Biochemist: The target is 4-diphosphocytidyl-2-C-methyl-D-erythritol kinase from Eubacteriales, paired with a 63-residue minibinder.

Target: MNSIILKGRAKINLTLDVVGKRENGYHDLQMIMQTINLYDTIFIRKAKTPGIRLTANFSWLPTNEKNIAYRAAQLFFEEAGIEEYGVSIEITKRIPVAAGLAGGSTDAAATLVGLNRLYETFYKREKLMEMGLKLGADVPFCIARGTMLAEGIGEVLTPLKPVPSMHVVLVKPPISVSTASVYKGLDINNIKLHPDTPKMIQAIEAQSPYEIATHMANVLEEVTIPMHPIIGAIRRELVQHGAMGAMMSGSGSAVFGLFDSKEKANKAAQYFKIERSIREVYVTTTYSPIEKKKDKNGVKYGIKRRGVKGC

Starting binder: MSDDDDDDDEARRAALRKKLEELRKKMQNVTDDEEREEVFAQMVRVLVKLAGPDVIIYDDDDF

Where does the binder sit?

Structural biologist: Its two helices lie across the target's strands around Ile5, Thr41 and Thr92, reaching Thr285. A short binder strand pairs with target Ser3 and Ile5, and the tail extends toward target Val113 and Arg145. Every structure and effect here comes from a computed model of the interface, not from measurement.

Biochemist: Binder Val55, in the loop before that strand, only grazes target Ser3. If we swap in Val55Leu, does the binder hold on any differently?

Structural biologist: Yes, it is predicted to hold better, and this becomes the current lead. Leucine packs against target Ser3, Ile4 and Phe43, probably because its extra length reaches a greasy surface that valine misses.

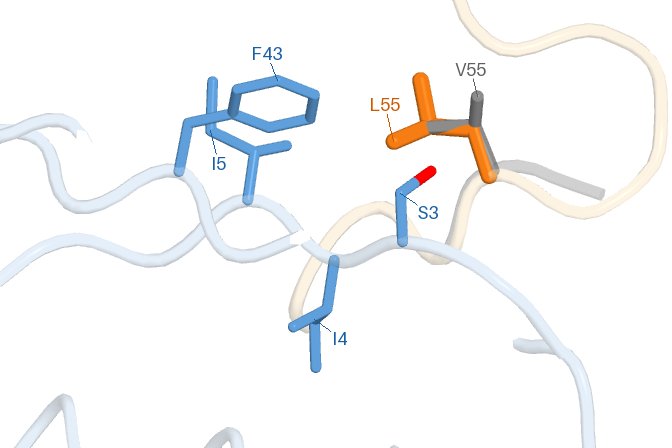
Val55Leu beside Ser3, Ile4, Ile5 and Phe43, with the old side chain gray, the new one orange and target residues blue. The close-ups each come from a single predicted structure, whose polar contacts are dashed; the text counts only contacts that most of the models share.

Biochemist: Next come Asp54Gln, Asp60Trp and Phe63Asn, all in loops. Asp54 hydrogen-bonds to target Asn2, Asp60 forms salt bridges with target Arg9 and Arg145, and Phe63 rests on target Val113, Ile143 and Arg145. Does this design hold more tightly?

Structural biologist: Seemingly yes, by prediction, so all three carry forward. The pose shifts, and Trp60 covers target Leu6, Ala110, Val113 and Arg145 and hydrogen-bonds to the Ile143 backbone. Gln54 and Asn63 make little contact, while binder Asp59 picks up target Arg9. Tryptophan plausibly inherits Phe63's hydrophobic role, though no mutation is isolated.

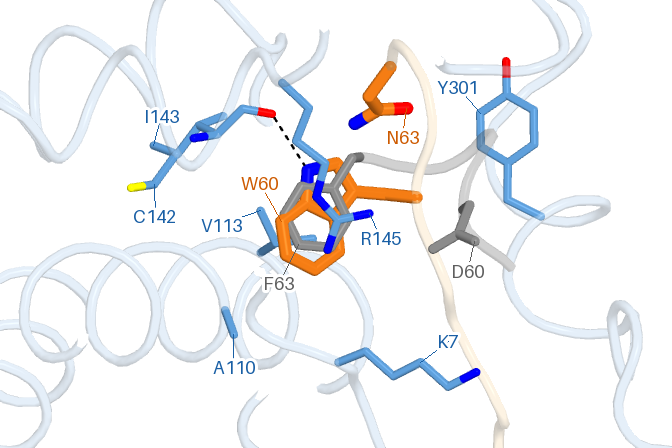
Asp60Trp and Phe63Asn near target Ala110, Val113, Ile143 and Arg145.

Biochemist: Glu37, on the binder's second helix, salt-bridges target Lys7 and both hydrogen-bonds to and packs against target Tyr39. Is Glu37Asp likely to make the binder stickier?

Structural biologist: No, predicted binding is about the same, and the current lead stays. Aspartate loses the packing but keeps both polar interactions, suggesting that the carboxylate matters more than its reach.

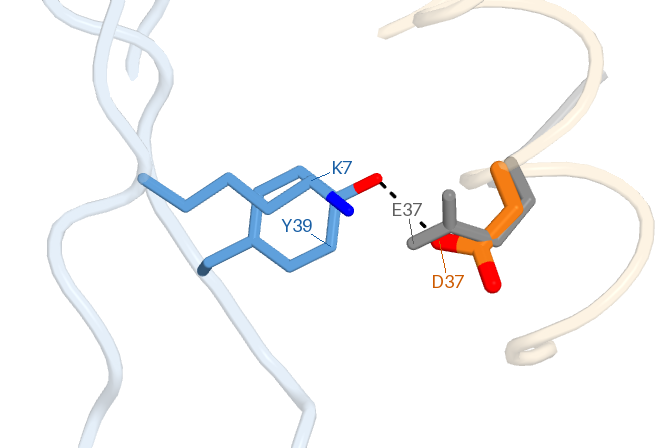
Glu37Asp with target Lys7 and Tyr39.

Biochemist: On that helix, Ala41 has no steady partner and Leu47 touches target Phe43. Binder Ile56 pairs with the target strand and packs against its Ile4 and Arg117. How would binding shift with Ala41Ser, Leu47Met and Ile56Trp?

Structural biologist: It is predicted to weaken greatly, so we drop them. Met47 adds target Ile5, Trp56 adds target Met1, and Ser41 stays free. However, binder Val44 leaves target Ile5, and binder Tyr58 leaves target Leu6. The bulky ring may disturb neighboring packing, but any of the three could contribute.

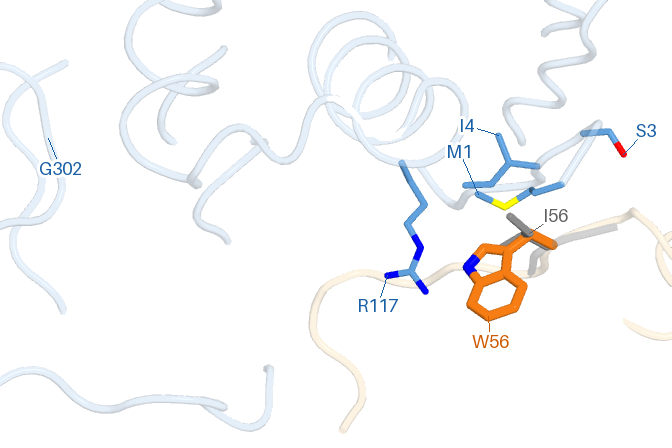
Ile56Trp among target Met1, Ser3, Ile4 and Arg117.

Biochemist: Leu47Val and Ile56Tyr alter two of those same contacts, along with Val48Trp at a helix position with no steady partner. Is this a stronger binder than the current lead, or a weaker one?

Structural biologist: A weaker one in the prediction, and it is set aside. Val47 keeps target Phe43, Trp48 finds no partner, and Tyr56 hydrogen-bonds to target Arg117. Binder Tyr58 again loses target Leu6. An aromatic at 56 may fit poorly, although neither design tests that alone.

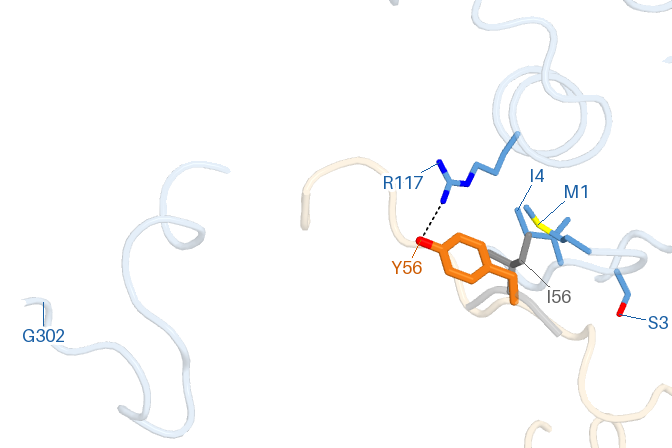
Ile56Tyr among target Met1, Ser3, Ile4 and Arg117.

Biochemist: Tyr58, in the binder's strand, contacts target Ile4, Leu6, Val113 and Arg117, and its backbone pairs with Ile5. Should Tyr58Thr count as a gain-of-binding mutation?

Structural biologist: No, it is predicted to be neutral, and tyrosine stays. Threonine gives up target Val113 and Arg117 but retains Ile4, Leu6 and the backbone pairing. Those apparently suffice, and threonine generally suits strands.

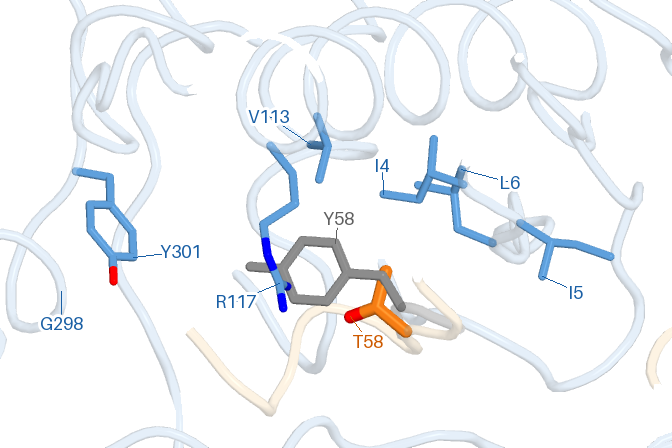
Tyr58Thr with target Ile4, Ile5, Leu6, Val113 and Arg117.

Biochemist: Binder Asn29 brushes target Arg94, and binder Arg45 has no steady contact. Asp33, early in the second helix, hydrogen-bonds to target Thr284 and Thr285. If we swap in Asn29Gln, Asp33Val and Arg45Ile, does the hold change?

Structural biologist: Yes, the predicted hold is far weaker, so none is kept. Val33 retains only the backbone bond to target Val283, while contacts at 29 and 45 are unchanged. Valine's side chain cannot accept hydrogen bonds from the threonines, which makes it the likeliest cause, though it is not isolated.

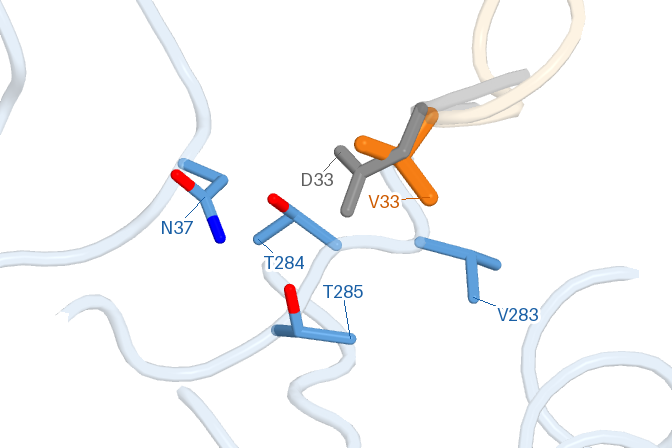
Asp33Val beside target Val283, Thr284 and Thr285.

Biochemist: Phe40, midway along the binder's second helix, lies against target Ile5, Lys7 and Thr41. Does the Phe40Val design hold more tightly?

Structural biologist: Seemingly not; its predicted grip loosens drastically, and it is discarded. The pose shifts, Val40 meets target Arg94 instead, and binder Arg24 loses target Ile91 and Thr92. The broad ring probably seats the helix on the sheet in a way valine cannot.

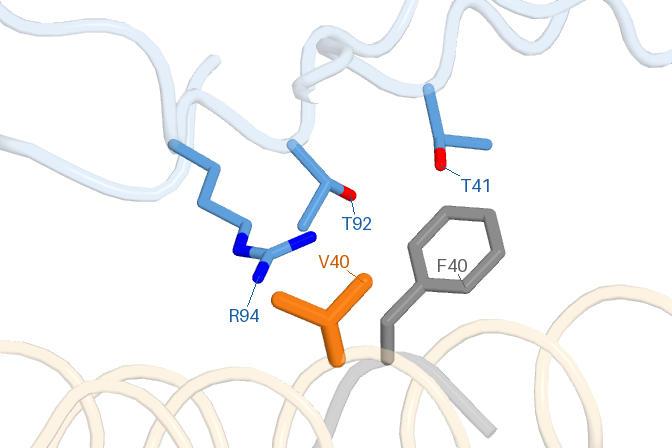
Phe40Val near target Thr41, Thr92 and Arg94, with the old binder overlaid on the new pose.

Biochemist: Binder Ser2 has no steady partner. Thr31, between the helices, hydrogen-bonds to target Lys273 and packs against it and Tyr282, while Asp33 holds the target's two threonines. Are Ser2Asp, Thr31Gly and Asp33Ser likely to make the binder stickier?

Structural biologist: No, it is predicted to be less sticky, and the current lead stands. Asp2 stays free, Gly31 keeps only its backbone bond to target Val283, and Ser33 makes just glancing contact. Losing these polar attachments is a plausible cause, but I cannot divide the blame.

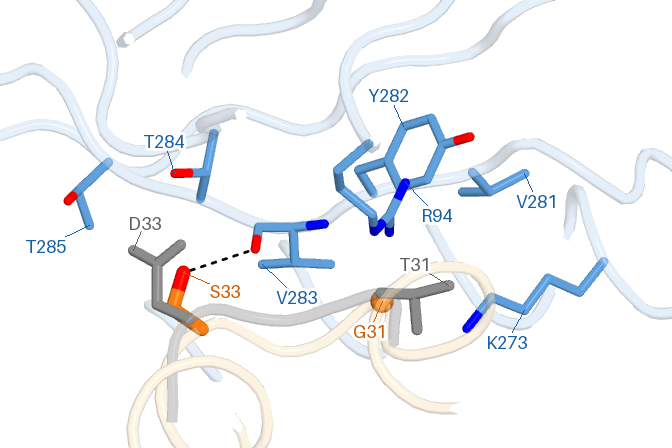
Thr31Gly and Asp33Ser near target Lys273, Tyr282, Val283, Thr284 and Thr285.

Biochemist: Leu20, in the binder's first helix, grazes target Glu90. Leu55 covers target Ser3, Ile4, Ile5 and Phe43, and Asp59 salt-bridges target Arg9 and Arg145. How would binding shift with Leu20Ala, Leu55Val and Asp59Asn?

Structural biologist: It would likely weaken sharply, so these are dropped. Ala20 has no steady contact, Val55 keeps only target Ile5, and uncharged Asn59 loses both salt bridges. That fits the earlier preference for leucine at 55, though the lost charge or poorer packing within the binder could also contribute.

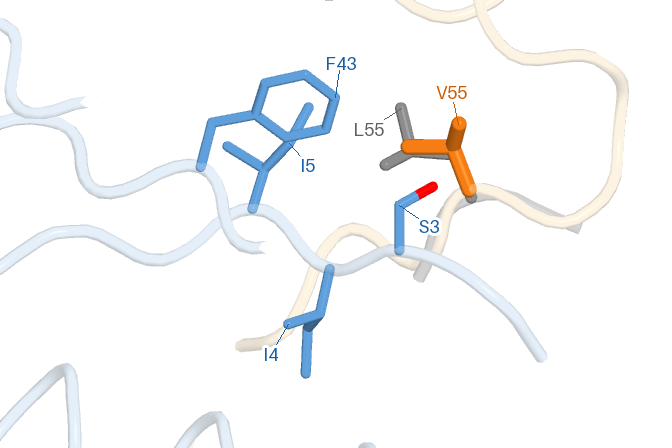
Leu55Val beside target Ser3, Ile4, Ile5 and Phe43.

Biochemist: Asp3, at the start of the binder's first helix, makes no steady target contact. Is Asp3Glu a stronger binder or a weaker one?

Structural biologist: Neither; its predicted binding is equivalent, and it is not adopted. Glutamate also finds no partner, so preserving the charge away from the interface presumably changes little.

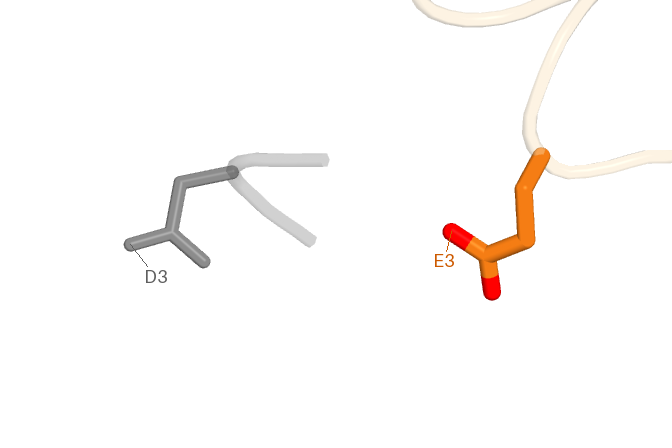
Asp3Glu, with the old binder overlaid on the new pose and no target residue close enough to draw.

Biochemist: Phe40Leu puts another hydrophobic side chain where the ring meets target Ile5, Lys7 and Thr41. Should it count as a gain-of-binding mutation?

Structural biologist: No, it loses a great deal of predicted binding, and phenylalanine stays. Like valine, leucine leaves that patch for target Arg94, and binder Met27 and Gln28 lose hydrogen bonds. Hydrophobicity alone seems insufficient; the ring's size and flatness probably matter.

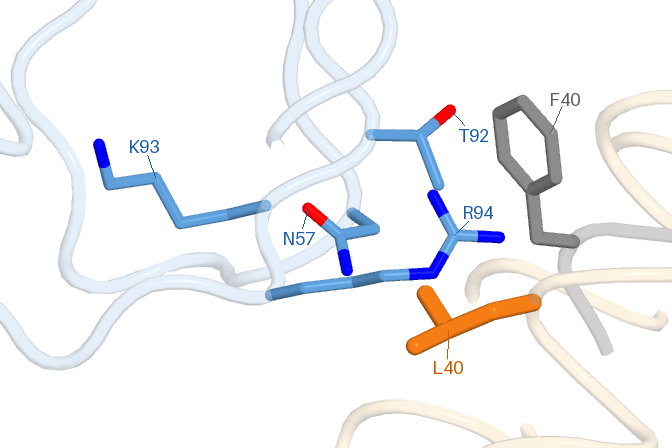
Phe40Leu near target Asn57, Thr92, Lys93 and Arg94, with the old binder overlaid on the new pose.

Biochemist: Its neighbor Ala41 lacks a steady target partner. If we swap in Ala41Val, does the binder hold on any differently?

Structural biologist: Not really; the prediction is much as before, so alanine remains. Valine makes no steady contact either, which probably explains the indifference.

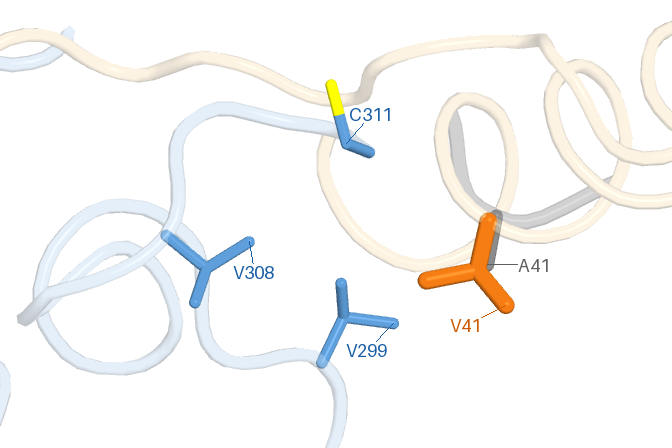
Ala41Val near target Val299, Val308 and Cys311.

Biochemist: Arg36, also on the binder's second helix, packs against target Leu38 and Tyr39. Does the Arg36Ser design hold more tightly?

Structural biologist: Seemingly yes; predicted binding improves, making it the current lead. Ser36 still packs on target Tyr39 and adds a backbone hydrogen bond to it. Binder Met27 now packs against target Arg94. Arg36 approaches that arginine in some other designs, so serine may relieve crowding and like-charge repulsion.

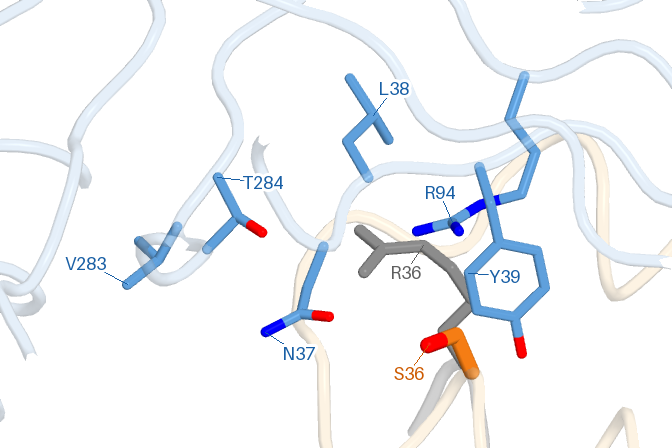
Arg36Ser among target Asn37, Leu38, Tyr39 and Arg94.

Biochemist: Which design is best overall?

Structural biologist: That one, carrying Arg36Ser, Asp54Gln, Val55Leu, Asp60Trp and Phe63Asn. It is predicted to bind far better than the start, with a confidently modelled interface.

Final binder: MSDDDDDDDEARRAALRKKLEELRKKMQNVTDDEESEEVFAQMVRVLVKLAGPQLIIYDWDDN

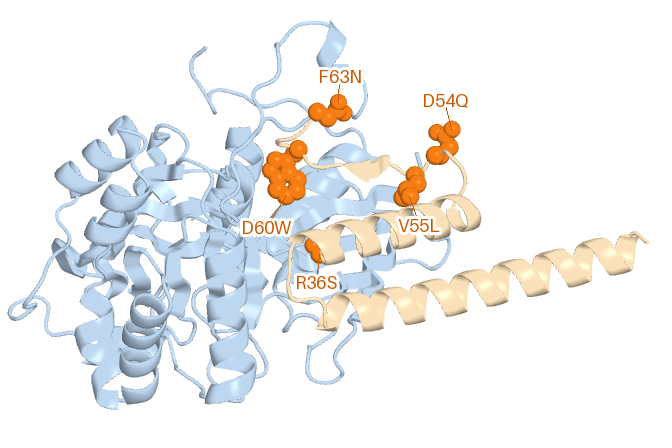
The final complex, with the target pale blue, the binder pale orange and side chains that differ from the start as orange spheres.

Biochemist: So what does this target want from a binder?

Structural biologist: The predictions favor phenylalanine at binder position 40, over target Ile5, Lys7 and Thr41, and leucine at 55, reaching target Phe43. They also favor a strand paired with target Ser3 and Ile5, and a small residue such as serine at 36. Position 37 accepts either acid opposite target Lys7, and 58 accepts tyrosine or threonine. Binder Arg24 stays paired with target Glu90 in the best design, though it is never mutated.

Less certainly, because the mutations come in groups, they favor Trp60 near target Val113, Asp59 against the target's arginines, and Thr31 and Asp33 hydrogen-bonding to target Lys273, Thr284 and Thr285. They argue against valine or leucine at 40 and, more tentatively, against aromatics at 56 or removing the carboxylates at 33 and 59.